Biochemist: The target is the ribonuclease P protein component from a candidate division KSB1 bacterium: MHSAKLYSLKAGERLRGRKEFDELFQKGKRLTGKFVVIYYLPNNKRKVGFTVSKHYRRAVDRNRIKRLLREVYRQNKTLFKGRFIFFAKYSKPLPQYSQILADVLTLGQQIENH

The starting antibody Fv is: VH: EVQLQESGPSLVKPSQTLSLTCSVTGDSISTRYWSWIRKFPGNKLEYMGYIGGSGNTYYHPSLKSRISITRDTSKNQHYLQLSSVTTEDTATYYCANFNPEYWGEGTLVTVSA VL: DIVLTQSPATLSVTPGDSVSLSCRASQSIDNSLHWYQQKSHESPRLLIKYATQLQSGIPSRFSGSGSGTDFTLSINSVETEDFGMYFCQQLVSLNRTFGGGTKLEIK

The two are predicted to dock like this:
């Protein structure tokens, strides 16, 4: 395991409030996989948000999927410089870590400097 | 520009361990995911697995008991080890990035008594 | 696991012909499919990303279509440098499975 600082998710790194989210949804580059959509704008500081489809009706399911998104991002922060929203699309059955990881890694390779 | 080059022995005896090196230039291996893929005689491709920036790995289930992918970030190299080889492991071995978009030139490894 | 079936196994054509190569997935993969070309003695080359997105540097005579389970790679007016193997690859699972390939050869 690398240093805890390298893989931590700090409060200052999170997108805050409707305005920051709306800017990315409206102006961000949109990359779509089977399970995950990534919205991206360049920035010299990291900012990240995690959202899920409203079609997940149970709070426990939404919270579980958000936790999977956060963990995939946390373990792969070096791939993601700038401002991001990670959105989990509706999937039945619920997406597993490996499915979210596959999408995030494949889409992330498209973002890096192009 | 990212460039990848495979190196290692071209001939391995059955039951031995196949060991290959991928040397990467133009990018740091510690910030990316890197793949091993092989092509069998008969033009079949198999995705073998990857190593990520934190050293985390994934292996194709059919190889999981025999495969190891490791790295040395100071040399900017990653390595494939495949144990207990048989003639069925004869293939051209490629290292590549994750997509994959960038591929090494490939190295033919023949497993023969 | 996801199985990709490519057809035909071999396609014999004359330069100038337009051709279509098929890749069928055993379950829906939406648009999460790449196409590759591999000529003799060369490494694979990425042609099409996410079923339809032409990779930079690839001639416009190549195109991809389809989604879900049925995908097509089309080559409009085959050129002599296009002969070789063509593979599809699924991106949904970490196994990142390739299809069995289609050999495009001169008639």
């Amino acid at each position: 395991m690398h240093s805890a600082k390298l893989y931590s998710l700090k409060a200052g790194e999170r997108l805050r409030g409707r305005k920051e989210f709306d800017e990315l949804f409206q102006k961000g580059k949109r990359l779509t996989g089977k399970f995950v959509v990534i919205y991206y704008l360049p920035n010299n500081k990291r900012k990240v948000g995690f959202t899920v489809s409203k079609h997940y009706r149970r709070a426990v399911d939404r919270n579980r999927i958000k936790r999977l998104l956060r963990e995939v991002y946390r373990q792969n922060k070096t791939l993601f410089k700038g401002r991001f929203i990670f959105f989990a699309k509706y999937s039945k059955p619920l997406p597993q870590y490996s499915q979210i990881l596959a999408d995030v890694l494949t889409l992330g390779q498209q973002i890096e400097n192009h | 520009e990212v460039q990848l080059q495979e190196s290692g022995p071209s001939l391995v005896k059955p039951s031995q361990t196949l060991s290959l090196t991928c040397s990467v230039t133009g990018d740091s291996i510690s910030t990316r995911y890197w793949s091993w893929i092989r092509k069998f005689p008969g033009n079949k491709l198999e995705y073998m697995g990857y190593i990520g920036g934190s050293g985390n790995t994934y292996y194709h289930p059919s190889l999981k008991s025999r495969i190891s992918i490791t790295r040395d970030t100071s040399k900017n190299q990653h390595y494939l080890q495949l144990s207990s080889v048989t003639t069925e492991d004869t293939a051209t071995y490629y290292c590549a990035n994750f997509n994959p978009e960038y591929w090494g030139e490939g190295t033919l490894v023949t497993v023969s008594a | 696991d996801i199985v990709l079936t490519q057809s035909p196994a071999t396609l014999s054509v004359t330069p100038g012909d337009s051709v279509s190569l098929s890749c069928r997935a055993s379950q829906s993969i939406d648009n999460s499919l790449h196409w590759y070309q591999q000529k003799s003695h060369e490494s694979p080359r990425l042609l099409i990303k996410y079923a339809t997105q032409l990779q930079s540097g690839i001639p416009s005579r190549f195109s991809g279509s389809g989604s879900g389970t049925d995908f097509t790679l089309s080559i409009n007016s085959v050129e002599t440098e296009d002969f070789g193997m063509y593979f599809c690859q699924q991106l949904v699972s970490l196994n990142r499975t390739f299809g069995g390939g289609t050999k495009l050869e001169i008639k």

How does it sit?

Structural biologist: These structures and binding effects are all computed, and would need confirming by experiment. HC and LC mark the antibody's heavy and light chains, each numbered sequentially; residues without a chain label are the target's.

HC Tyr33, HC Phe98, LC Tyr50 and LC Leu94 lie against a helical surface that includes Ala102, Leu105 and Thr106. LC Arg96 hydrogen-bonds to Thr106. Salt bridges join HC Arg32 to Glu112, and LC Asp30 to Lys34 in a target loop.

Biochemist: What happens with HC Ser54 to Ala and LC Tyr50 to Phe?

Structural biologist: The pair is computed to be favorable and becomes the parent, the design that new mutations build on. HC Ala54 still touches Tyr7, while LC Phe50 keeps Thr106 and Gln110 but lets go of Leu107. HC Asn56 gains a hydrogen bond to Asn76. Both mutations remove a hydroxyl, which may make burial easier, but neither can be credited alone.

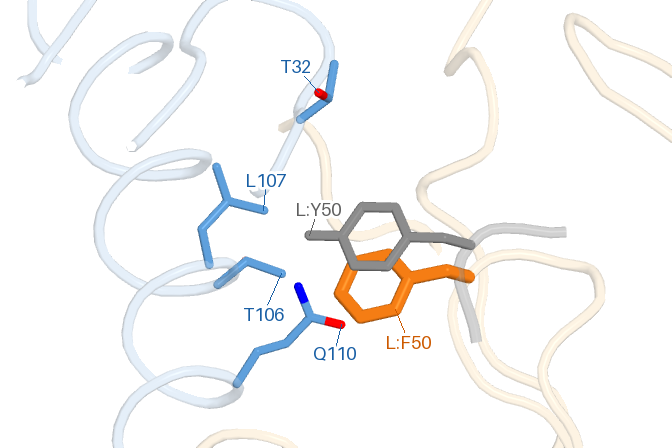
LC Tyr50 to Phe, old side chain gray and new orange, with target Thr106, Leu107 and Gln110 in blue. Only one of the repeated predictions is pictured each time, with dashes for its possible hydrogen bonds; the text goes by what most predictions agree on, which may be fewer bonds.

Biochemist: HC Phe98 to Tyr with LC Leu94 to Gly?

Structural biologist: This scores far below the parent, with no reliable placement on the target. In the parent, HC Phe98 rests on Leu105 and Thr106, and LC Leu94 on Ser98, Leu101 and Ala102. Adding a hydroxyl to one and stripping the other's side chain could each spoil this largely nonpolar packing.

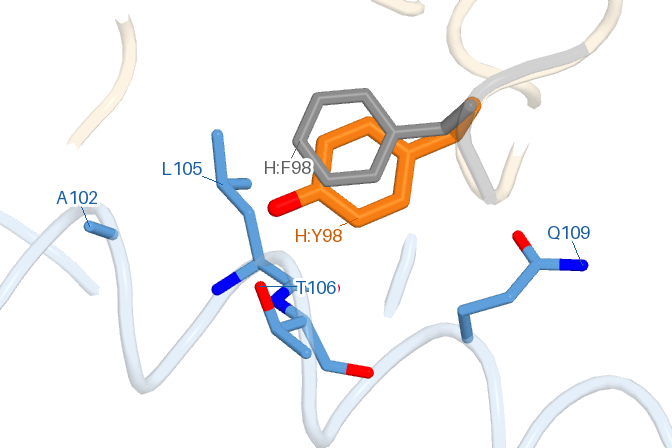
HC Phe98 to Tyr, overlaid on the parent's pose, near target Leu105 and Thr106.

Biochemist: And HC Glu101 to Leu with LC Arg96 to Ser?

Structural biologist: The calculation strongly disfavors them, and the binding mode becomes uncertain. HC Glu101 has no consistent target contact in this parent, but LC Arg96 bonds to Thr106, which serine is probably too short to reach.

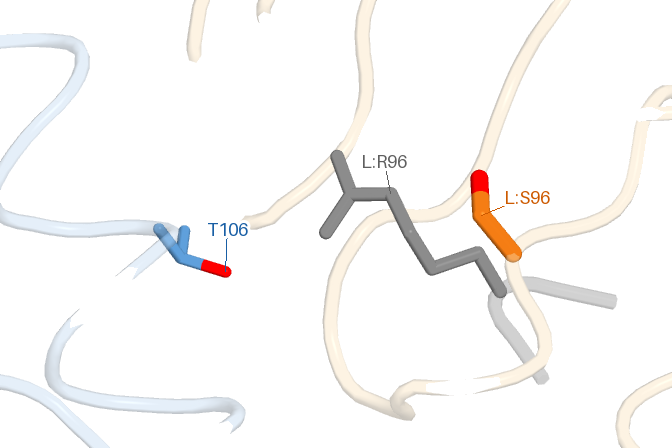
LC Arg96 to Ser, with target Thr106.

Biochemist: What about LC Asn31 to Lys and LC Ser32 to Gln?

Structural biologist: They are predicted to be beneficial, and both join the parent. LC Ser32 only grazes Lys34, whereas the longer glutamine settles against Gly33 and Lys34. LC Lys31 gives up a faint contact with Thr32. The glutamine's reach is a plausible explanation, though the two changes come together.

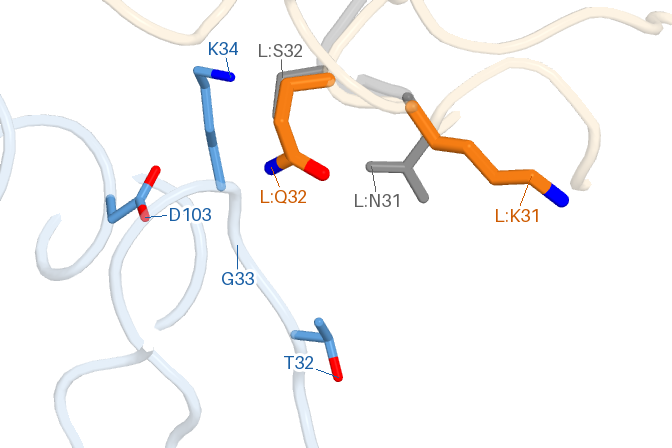
LC Asn31 to Lys and LC Ser32 to Gln, near target Thr32, Gly33 and Lys34.

Biochemist: How does LC Asp30 to Glu fare alongside LC Leu94 to Ala?

Structural biologist: It is predicted to bind much more weakly, without a dependable pose. LC Asp30 pairs with both Lys34 and Lys89. Glutamate keeps the charge but may misplace it, while alanine offers less surface to Leu101 and Ala102.

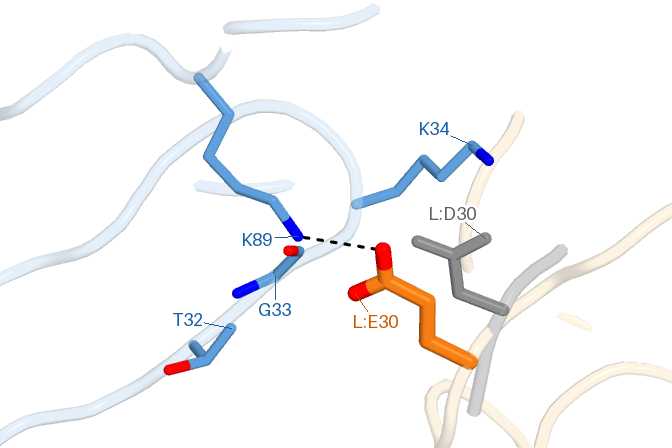
LC Asp30 to Glu, near target Lys34 and Lys89.

Biochemist: HC Arg32 to Glu?

Structural biologist: That scores below the parent. The arginine only brushes Glu112 in this parent, and the glutamate brushes Gln109 instead. Little packing is at stake, so I suspect the cost of putting a negative charge near Glu112.

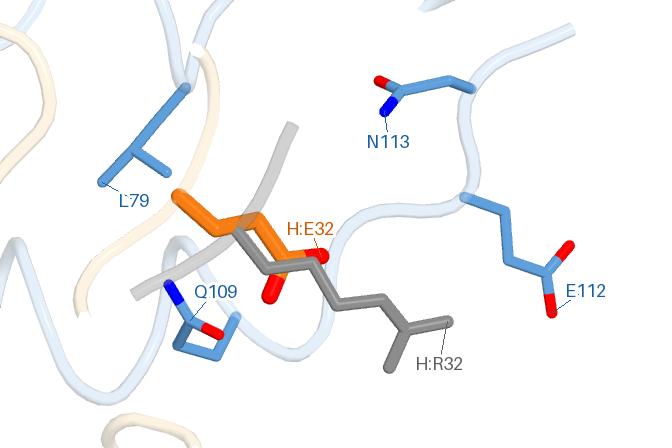
HC Arg32 to Glu, near target Gln109 and Glu112.

Biochemist: What comes of LC Ile29 to Asn with LC Leu94 to Lys?

Structural biologist: They are computed to be highly unfavorable, and no clear pose emerges. LC Ile29 hardly meets Lys34, though it may support its own loop. LC Lys94 would bring a charge to nonpolar Leu101 and Ala102, where leucine fits naturally.

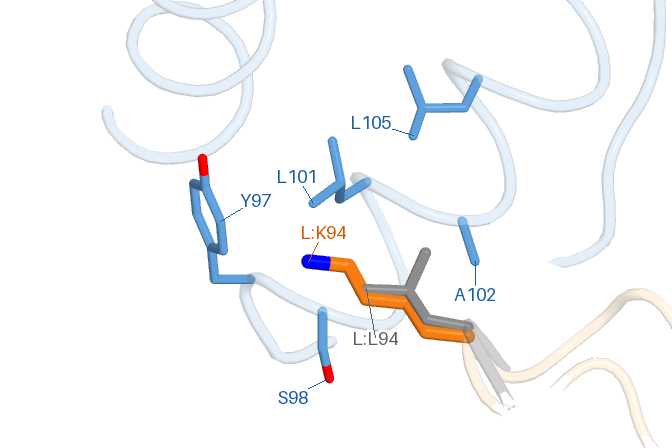
LC Leu94 to Lys, overlaid on the parent's pose, near target Leu101 and Ala102.

Biochemist: And LC Gln32 to Lys?

Structural biologist: It is predicted to be strongly deleterious. The lysine leaves Gly33 and Lys34 for Thr106 and a hydrogen bond to the Thr32 backbone, and the antibody shifts. New bonds form, including HC Arg32 to Glu112, but LC Ser28 loses its backbone bond to Lys34 and LC Asp30 stops packing there. A positive charge may sit poorly beside that lysine.

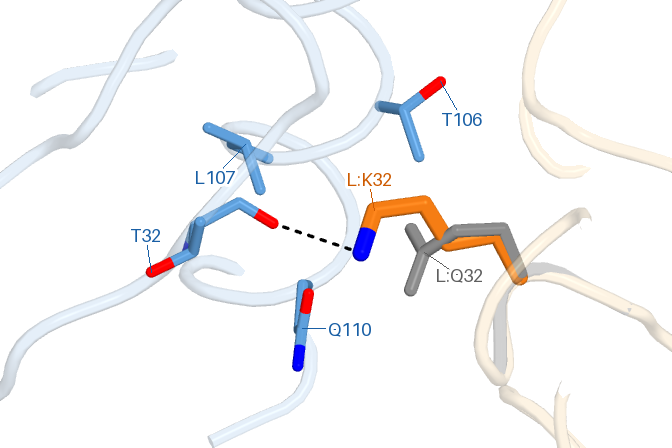
LC Gln32 to Lys, with the parent overlaid on the new pose, near target Thr32 and Thr106.

Biochemist: HC Tyr50 to Asp with LC Asp30 to Leu?

Structural biologist: This scores far below the parent and cannot be placed with confidence. A charge replaces the ring touching Leu105, and leucine cannot form salt bridges with Lys34 and Lys89. Either loss could matter.

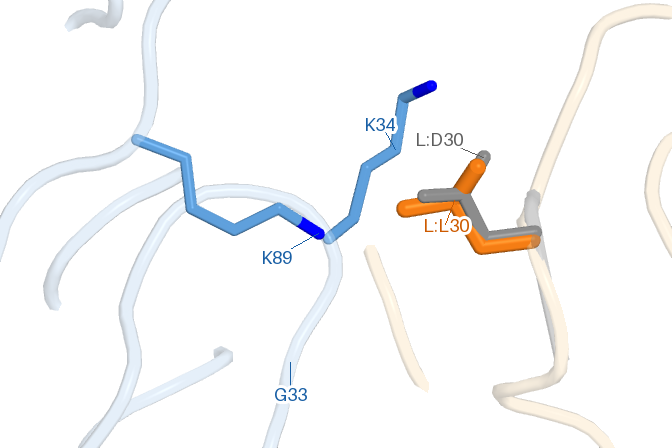
LC Asp30 to Leu, overlaid on the parent's pose, near target Lys34 and Lys89.

Biochemist: What about LC Asp30 to Gln with LC Ser93 to Tyr?

Structural biologist: The pair is heavily disfavored by the calculation. LC Gln30 still touches Lys34, but both salt bridges go. LC Ser93 only skims Ala102, while tyrosine bonds to Lys34 and packs against Phe35 and Gln99. Those gains apparently cannot offset the missing charge and lost packing elsewhere, such as HC Phe98 on Thr106.

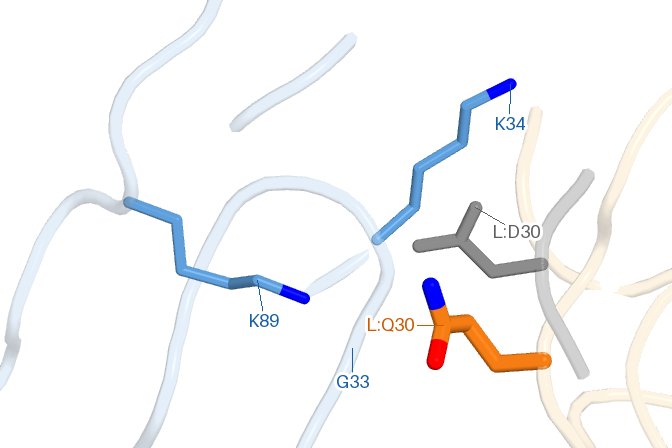
LC Asp30 to Gln, near target Lys34 and Lys89.

Biochemist: LC Gln32 to Tyr with LC Phe50 to Tyr?

Structural biologist: The variant is predicted to bind far more weakly, and its position is unresolved. In this parent, LC Phe50 covers Thr106, Leu107 and Gln110. The starting design accommodates tyrosine there, so I lean toward LC Tyr32 crowding Gly33 and Lys34, though this round cannot separate them.

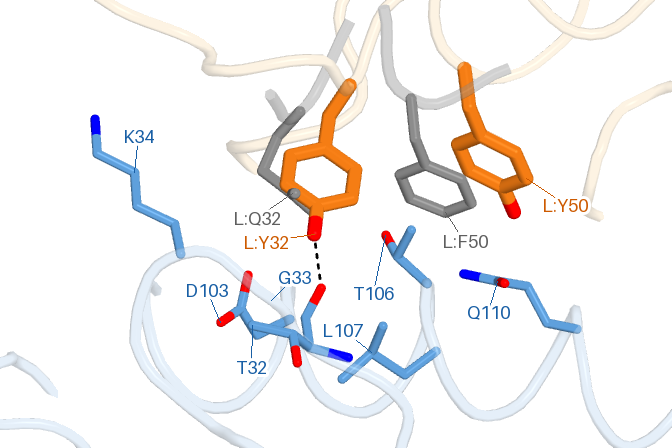
LC Gln32 to Tyr and LC Phe50 to Tyr, near target Gly33, Lys34, Thr106 and Leu107.

Biochemist: How does LC Asn95 to Leu do?

Structural biologist: It scores above the parent and is carried forward. Neither side chain makes steady contact with the target. Elsewhere, HC Arg32 regains its Glu112 salt bridge and HC Tyr33 packs against Asn76, while other contacts, including HC Tyr50 with Leu105, drop away. Direct contacts don't explain the gain; the loop may settle differently.

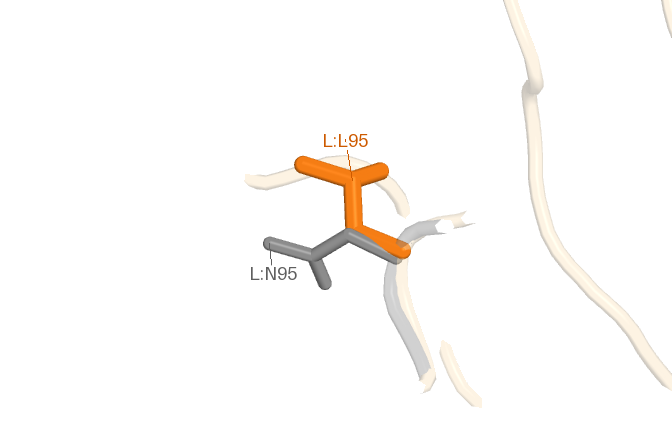
LC Asn95 to Leu, with no target residue close enough to draw.

Biochemist: And LC Ser28 to Tyr with LC Arg96 to Tyr?

Structural biologist: Together they are predicted to be severely deleterious, leaving no trustworthy pose. LC Ser28 bonds to Lys34 through its backbone, which tyrosine could in principle preserve. The Thr106 bond from LC Arg96 may be harder to replace.

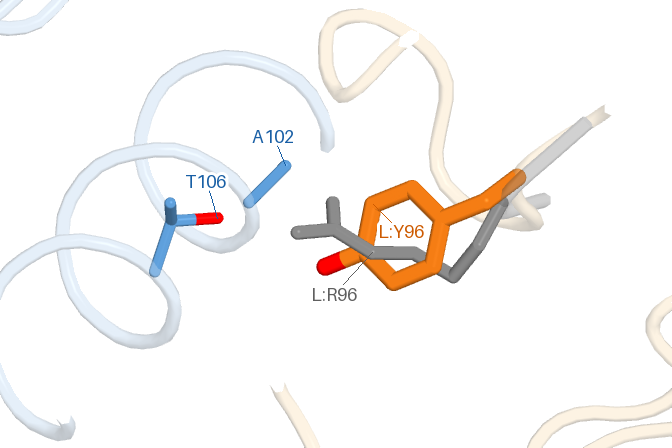
LC Arg96 to Tyr, overlaid on the parent's pose, near target Ala102 and Thr106.

Biochemist: HC Phe98 to Arg with HC Glu101 to Gln?

Structural biologist: These are computed to be very unfavorable, with no settled binding mode. Arginine puts a charge where the ring meets Leu105 and Thr106. HC Glu101 now hydrogen-bonds to Gln109 and Gln110, and a neutral amide may hold them less well.

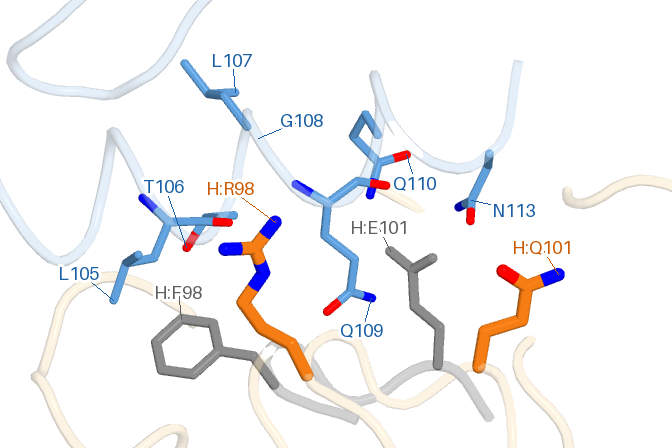
HC Phe98 to Arg and HC Glu101 to Gln, overlaid on the parent's pose, near target Leu105, Thr106, Gln109 and Gln110.

Biochemist: What does LC Gln32 to Ala do?

Structural biologist: It scores far below the parent, and the pose becomes unreliable. Alanine probably cannot reach Gly33 as glutamine does. Yet the start manages with serine, so polarity or the surrounding mutations may matter as well as length.

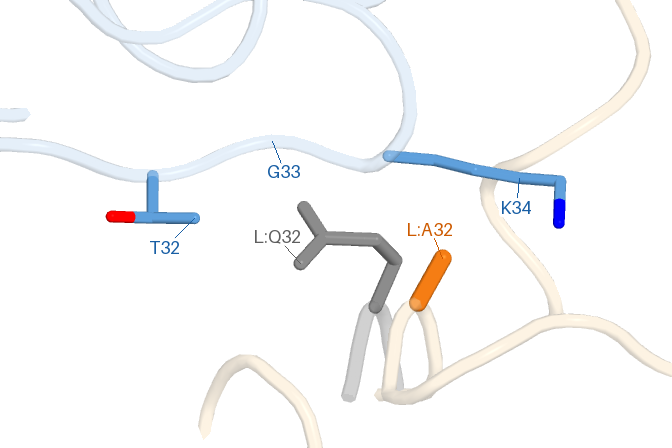
LC Gln32 to Ala, overlaid on the parent's pose, near target Gly33 and Lys34.

Biochemist: And LC Arg96 to Tyr by itself?

Structural biologist: It is strongly disfavored by the calculation, with no convincing pose, so this mutation suffices to do the damage without LC Tyr28. Like serine, tyrosine has a hydroxyl, but presumably neither reproduces arginine's long, flexible, charged approach to Thr106.

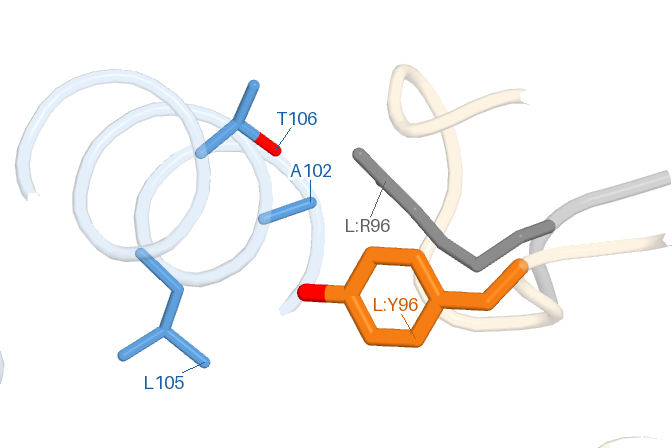
LC Arg96 to Tyr, near target Ala102, Leu105 and Thr106.

Biochemist: Which design comes out best overall?

Structural biologist: The one carrying HC Ser54 to Ala, LC Asn31 to Lys, LC Ser32 to Gln, LC Tyr50 to Phe and LC Asn95 to Leu. It scores far above the start, with a confidently predicted interface.

Its sequence is: VH: EVQLQESGPSLVKPSQTLSLTCSVTGDSISTRYWSWIRKFPGNKLEYMGYIGGAGNTYYHPSLKSRISITRDTSKNQHYLQLSSVTTEDTATYYCANFNPEYWGEGTLVTVSA VL: DIVLTQSPATLSVTPGDSVSLSCRASQSIDKQLHWYQQKSHESPRLLIKFATQLQSGIPSRFSGSGSGTDFTLSINSVETEDFGMYFCQQLVSLLRTFGGGTKLEIK

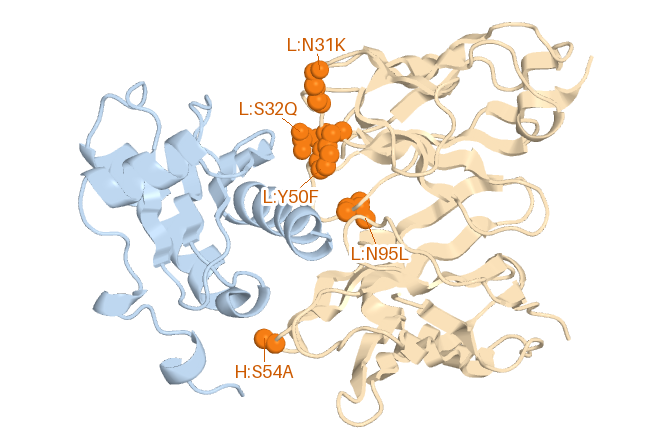
The final complex, target pale blue and binder pale orange, with side chains that differ from the start as orange spheres.

Biochemist: So what does this target want from a binder?

Structural biologist: The predictions favor nonpolar cover for the helical surface from Leu101 to Leu107, supplied by LC Leu94, HC Phe98 and LC Phe50, with HC Tyr33 bridging to Asn76 and Leu79. They favor hydrogen bonds to Thr106 from LC Arg96, and to Gln109 and Gln110 from HC Glu101. At the edges they favor opposite charges, LC Asp30 for Lys34 and Lys89 and HC Arg32 for Glu112, plus neutral, polar LC Gln32 against Gly33.

Single mutations argue against glutamate at HC 32, lysine or alanine at LC 32, and tyrosine at LC 96. Paired mutations suggest, less certainly, that one should avoid replacing LC Asp30, shrinking LC Leu94, or adding polarity where LC Leu94 and HC Phe98 meet the helix.